Substitutions in a minibinder for a Burkholderiales protein

The target is a Burkholderiales protein annotated as "polyketide cyclase / dehydrase and lipid transport", possibly one domain of it. The binder has 64 residues.

Target sequence: MELVKASGIAASTVIAVGPSKATDTVYHIHPTFNKLCIELNPHSQAVEILPALQSELRLHQIESRIYEAGTGGNNCEIWLHYVAYIEWAIPPFTNEYKTYLTTANLTLRNADGKVLSRSSYSLDPVYGMGKWSSMRSKIAPAVTAIVTGFEN

Starting binder: DDIELYFDDDGRMILEFEDDVDLDEAYEELKKEFKKNPNMSEEVKDKFIELAYELELMMEAQNQ

The site on the target includes the strand S12 to I15 and its flanking residues, the loop P91 to T94, nearby K98, and the loop Y127 to S134. The binder pairs its second strand with the target strand and sets two helices against the site. All structures and binding effects here are computed predictions, not experimental findings.

Each variant is compared with the parent sequence, meaning the best design so far. Residues belong to the binder unless marked as the target's.

Variant 1. Q: How does D19->E stack up against the parent sequence? A: Roughly level in predicted binding. Loop residue D19 touches target A11 and S12 and hydrogen-bonds to target A11 and T13. The longer glutamate keeps only the contacts with target A11, suggesting that the others contribute little here.

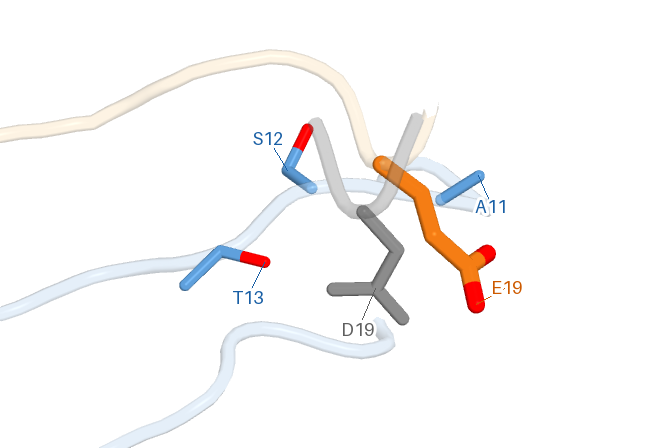
D19->E, with the old side chain gray, the new one orange, and target A11, S12 and T13 blue. Each close-up shows one of several predicted models, with close polar atoms joined by dashes; some don't hold up in repeat predictions, and the text doesn't count them.

Variant 2. Q: What happens to binding with A52->R + Y53->K? A: It is predicted to fall sharply. In the second helix, A52 rests against target P92 and F93, and Y53 against target P92, K131 and W132. The variant cannot be placed reliably on the target. Long, charged side chains probably suit these rings poorly, though either substitution could be responsible.

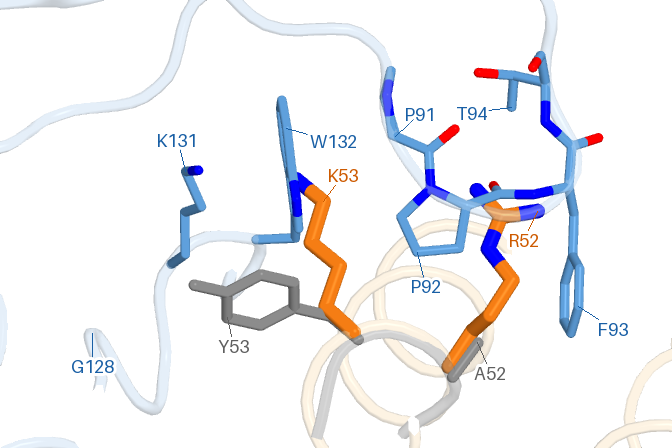
A52->R + Y53->K laid onto the parent's pose, near target P92, F93, K131 and W132.

Variant 3. Q: Is E54->R worse at binding than the parent sequence? A: No, they are predicted to be comparable. E54, in the second helix, touches target I15. Arginine keeps that contact and adds a hydrogen bond to the backbone of target A16, without evident benefit.

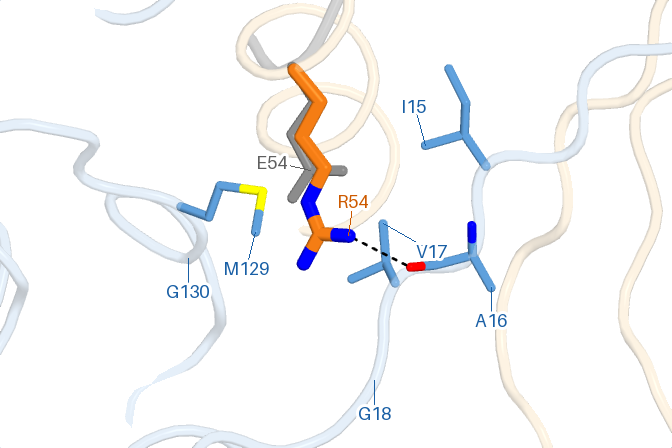
E54->R beside target I15, A16, V17, M129 and G130.

Variant 4. Q: Is L15->I + Y53->L a poorer binder than the parent sequence? A: Yes, it is modelled as far poorer, with no dependable binding arrangement. In the parent, strand residue L15 pairs with target I15 and lies against it, while Y53 meets both target loops. Branching nearer the backbone at 15, losing the aromatic ring at 53, or both may spoil the fit.

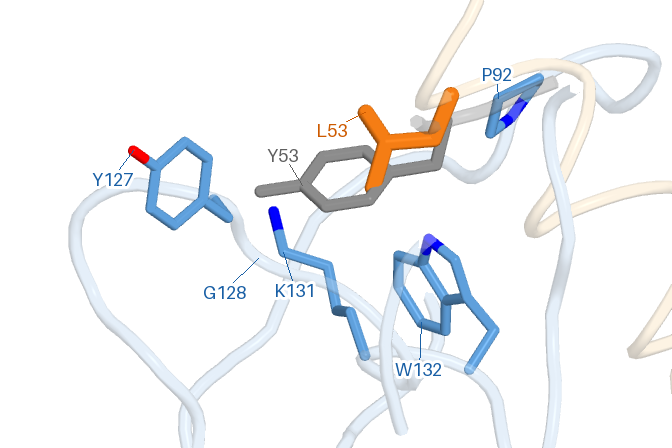
Y53->L beside target P92, K131 and W132.

Variant 5. Q: Would E18->Y be worth keeping? A: Not especially; predicted binding barely changes. Both residues only graze target A11 and S12 from the end of the strand, so the ring apparently finds little to cover.

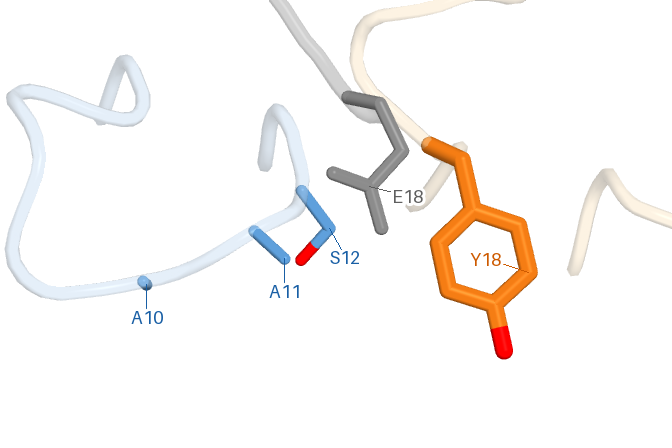
E18->Y near target A10, A11 and S12.

Variant 6. Q: Where does A52->F stand against the parent sequence? A: Far behind in predicted binding, and its position on the target is uncertain. Alanine fits against target P92 and F93. Since even a nonpolar replacement does badly, the likely difficulty is lack of room, which could also apply to arginine in variant 2.

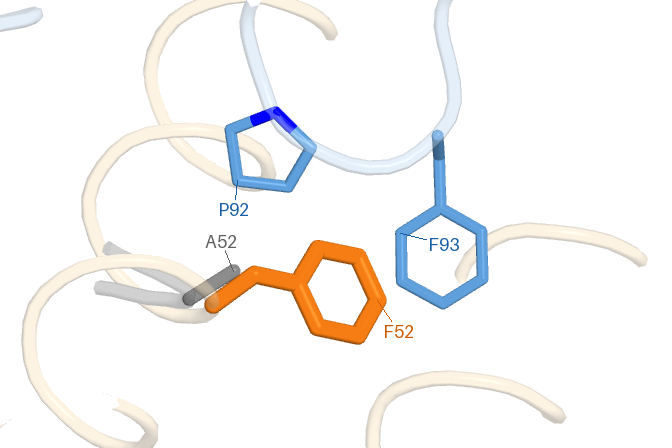
A52->F beside target P92 and F93.

Variant 7. Q: Suppose L51->I is introduced. What happens to binding? A: It is expected to stay put. Either side chain reaches from the second helix to target I15 and V17, a nonpolar patch that seems to accept both shapes.

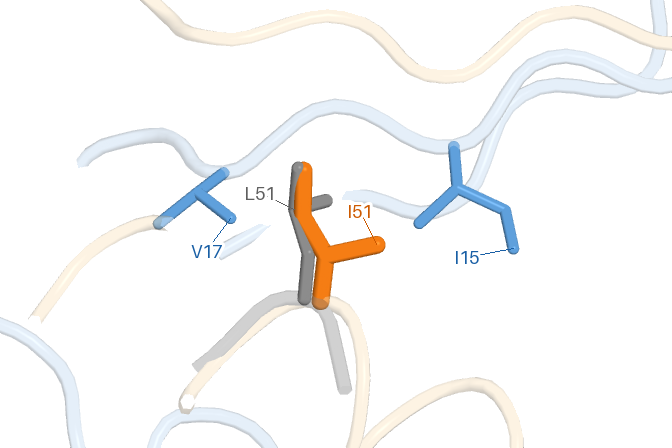
L51->I beside target I15 and V17.

Variant 8. Q: Does L15->I + Y27->I bind worse than the parent sequence? A: Yes, much worse in the prediction, which yields no trustworthy complex. Y27, in the first helix, normally lies against target F93, and L15 against target I15. Sharing L15->I with variant 4 makes that substitution a suspect, but each variant also removes an interface tyrosine, so the cause stays open.

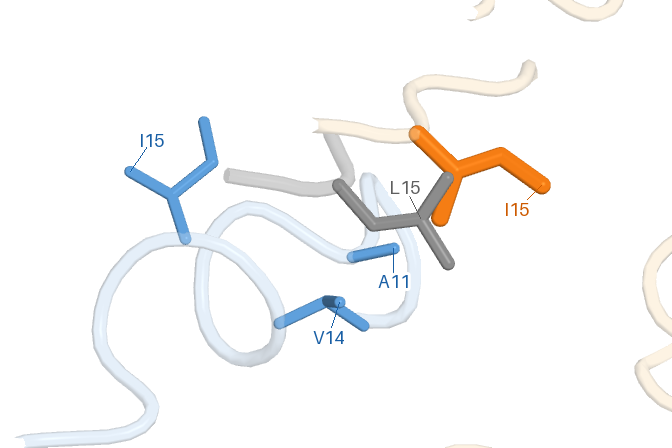
Binder L15->I near target A11, V14 and I15.

Variant 9. Q: Does M13->L make a poorer binder? A: No, it is predicted to make a better one. Strand residue M13 shares a backbone hydrogen bond with target V17, whereas leucine only brushes target I15 and A16. Meanwhile, L51 replaces I14 against target A16. These contacts do not readily explain the gain. M13->L enters the parent sequence.

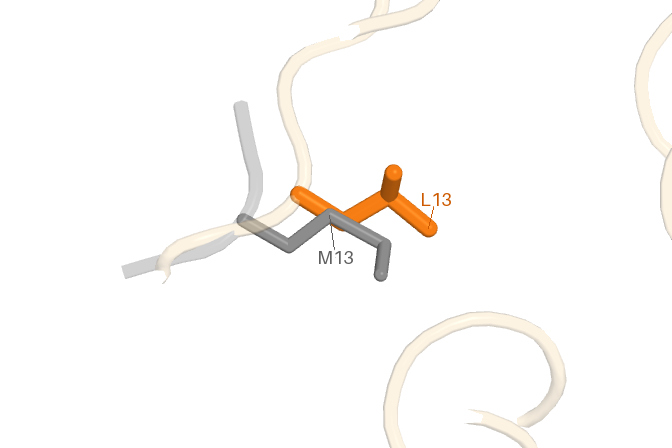
M13->L, with no target residue close enough to be drawn.

Variant 10. Q: If I14->T + E56->Q were adopted, would it help? A: Not especially; computed binding is much the same. On the strand, threonine turns a glancing contact with target A16 into a closer one, while L51 loses its own contact there. In the second helix, glutamine touches target P92 as glutamate does, so that contact seems not to need a charge. Neither is kept.

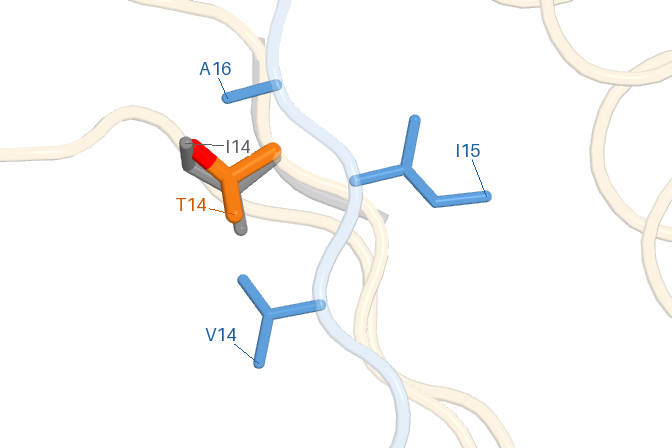
I14->T beside target V14, I15 and A16.

Variant 11. Q: How does I14->M + L55->I compare with the parent sequence? A: It comes out ahead in predicted binding. M14 settles against target A16, which I14 only skims, and I55 keeps the helix's contact with target I15. Elsewhere, E50 trades its contacts with target G130 for a hydrogen bond to target S133, E54 gains target V17, and I49 leaves target P92. The second helix may be seated better, though neither substitution can be credited alone. Both join M13->L in the parent sequence.

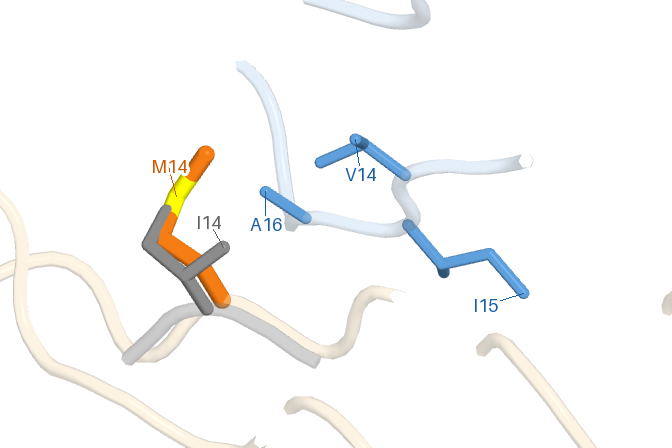
I14->M beside target V14, I15 and A16.

Variant 12. Q: What does introducing E50->T do to binding? A: Predicted binding drops steeply. Both residues touch target V17, W132 and S133, but threonine hydrogen-bonds to the backbone of target W132 instead of to target S133. Glutamate's reach or charge may matter, and threonine is also less suited to a helix.

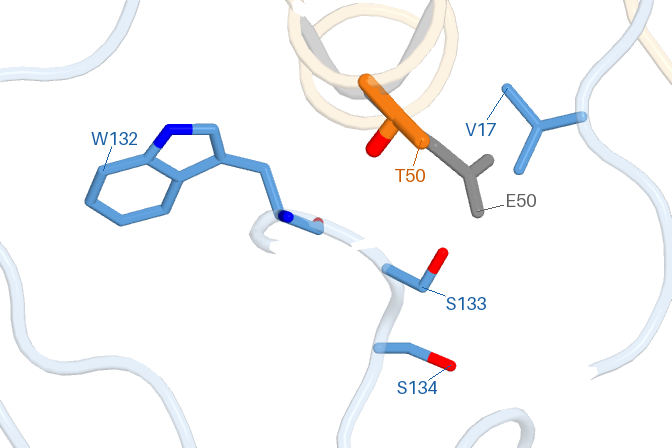
E50->T beside target V17, W132, S133 and S134.

Variant 13. Q: Is A52->G + E54->R worse at binding than the parent sequence? A: Yes, it is predicted to be far worse. Lacking alanine's methyl group, glycine scarcely reaches target P92 and F93. In this parent, E54 touches target V17 and M129 and hydrogen-bonds to the backbone of target G130; arginine turns to target I15 and A16 instead. E50 also loses target S133. This pair alone cannot apportion the loss.

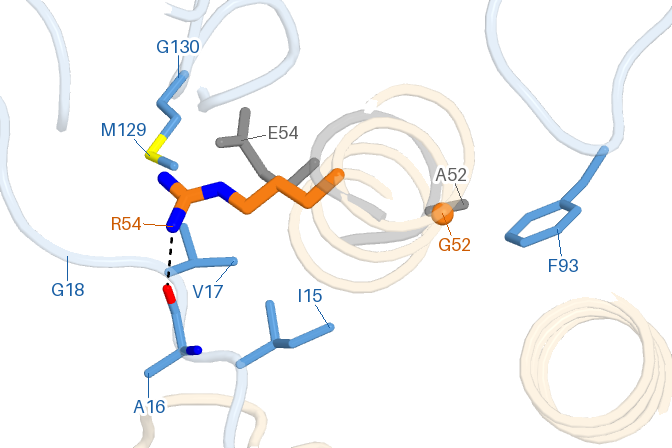
A52->G + E54->R near target I15, A16, V17, F93, M129 and G130.

Variant 14. Q: Is E54->R alone a poorer binder than the current parent sequence? A: Yes, far poorer by prediction. Arginine again leaves target V17, M129 and G130 for target I15 and the backbone of target A16. E50 slips from target S133 back to target G130, L51 loses target A16, and I49 regains target P92. A large loss therefore needs no A52->G. The same substitution is neutral in variant 3, probably because E54 there has no hold on the target loop to give up.

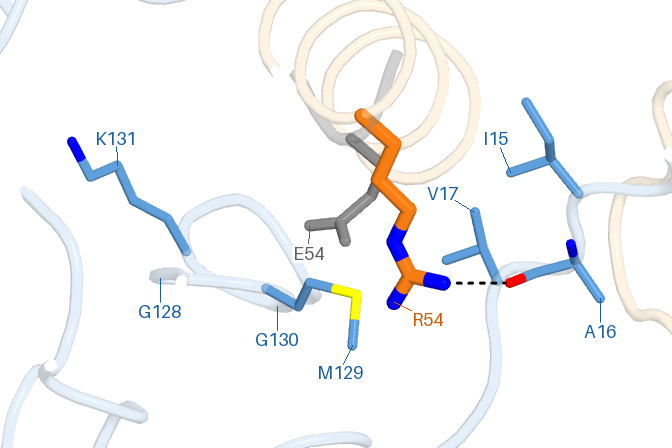
E54->R among target I15, A16, V17, M129 and G130.

Variant 15. Q: Would E54->M be worth adopting? A: No, modelled binding declines. Methionine lies against target I15, A16 and V17 but gives up target M129, and it cannot replace the carboxylate's hydrogen bond to target G130. Added nonpolar contact apparently does not repay the lost link to that loop.

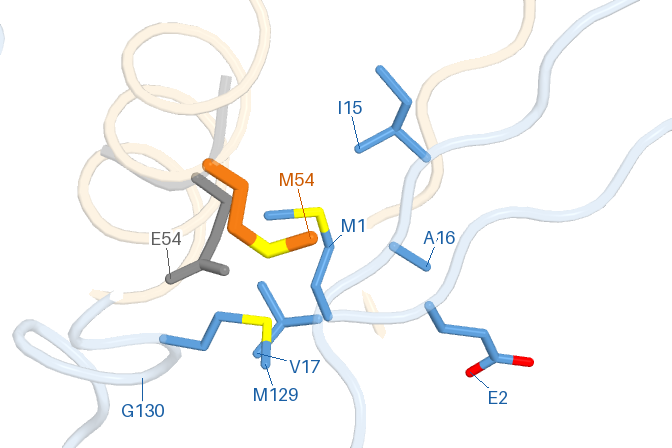
E54->M near target I15, A16, V17, M129 and G130.

Variant 16. Q: How does D19->S + E54->R stack up against the parent sequence? A: Far behind it in computed binding. D19 in this parent forms a salt bridge with target K5 and contacts target A11, S12 and T13; serine makes no lasting contact. Arginine retains target M129 but loses the bond to target G130, and E50 again leaves target S133. E54->R is very costly on its own, so serine's share is unclear.

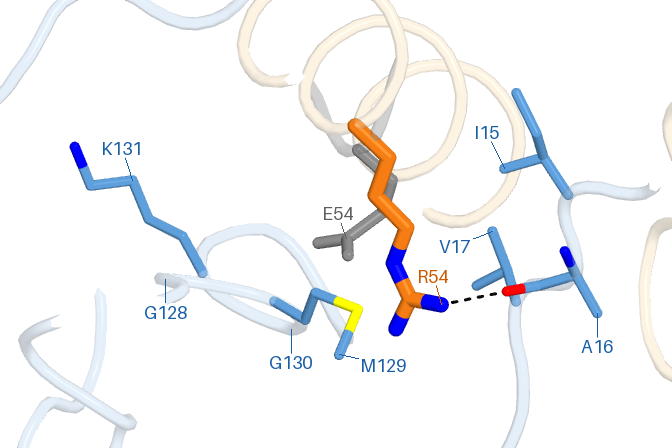
E54->R beside target I15, A16, M129 and G130.

Variant 17. Q: What happens to binding if E16->G is introduced? A: It is predicted to hold steady. Strand residue E16 lies against target V14, while glycine makes only light contacts. M14 picks up target V14, L5 and F17 gain backbone hydrogen bonds to target K5 and S12 respectively, and D19 loses target A11. These shifts may offset one another. The parent sequence keeps E16.

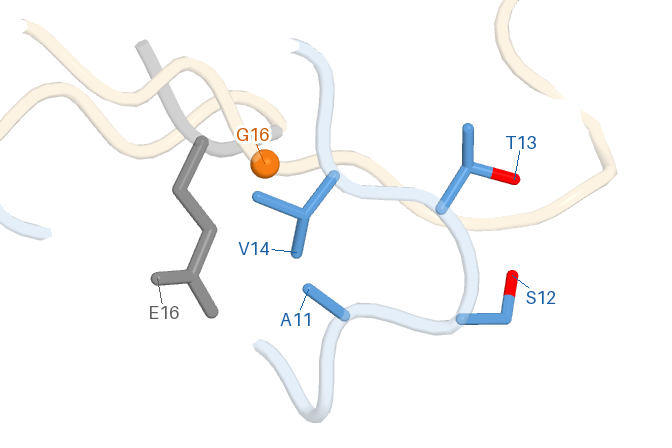
E16->G beside target A11, S12, T13 and V14.

Variant 18. Q: Is D19->S + I49->R worse at binding than the parent sequence? A: Yes, it is predicted to be worse. Serine keeps target A11 but loses target S12, T13 and the salt bridge to target K5. In the second helix, I49 nestles against target P91 and W132; arginine instead hydrogen-bonds to target T94 and brings its positive charge near target K98. Lost attraction, lost packing and new repulsion could each contribute.

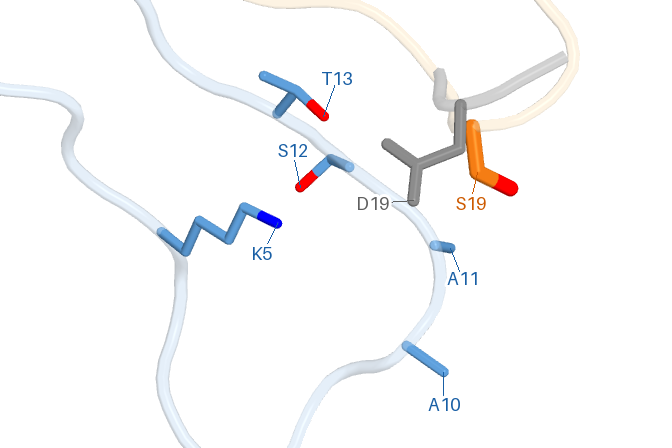
D19->S near target K5, A11, S12 and T13.

The best design overall is variant 11, carrying M13->L + I14->M + L55->I. It is predicted to bind far better than the starting design, and its interface is modelled with confidence.

Final binder: DDIELYFDDDGRLMLEFEDDVDLDEAYEELKKEFKKNPNMSEEVKDKFIELAYEIELMMEAQNQ

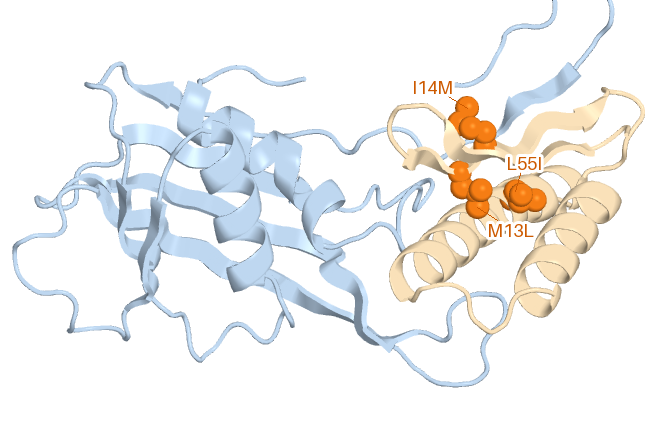
The final complex, with the target pale blue, the binder pale orange, and the side chains from M13->L + I14->M + L55->I as orange spheres.

For this target, the predictions favor a binder strand whose L15 and F17 pair through the backbone with target I15 and T13. They favor leucine at 13, and methionine at 14 together with isoleucine at 55. Aromatic and nonpolar groups cover the target's rings: Y27, L30 and F34 meet target F93, I49 and Y53 meet target W132, and a small A52 fits against target P92 and F93. Acidic residues supply the polar links, with D19 and D46 facing target K5 and K98. The clearest support is for glutamate at 50 and 54, which reach target S133 and G130 in the final design.

The predictions argue against bulk at 52, threonine at 50, and arginine or methionine at 54 once E54 engages the target loop. Substitutions at 15, 27, 49 and 53 fare badly too, but appear only in pairs, so their individual costs are unknown. Those tried at 16, 18 and 51, and glutamate at 19, change predicted binding little, although position 54 shows that tolerance in one parent sequence need not carry over to the next.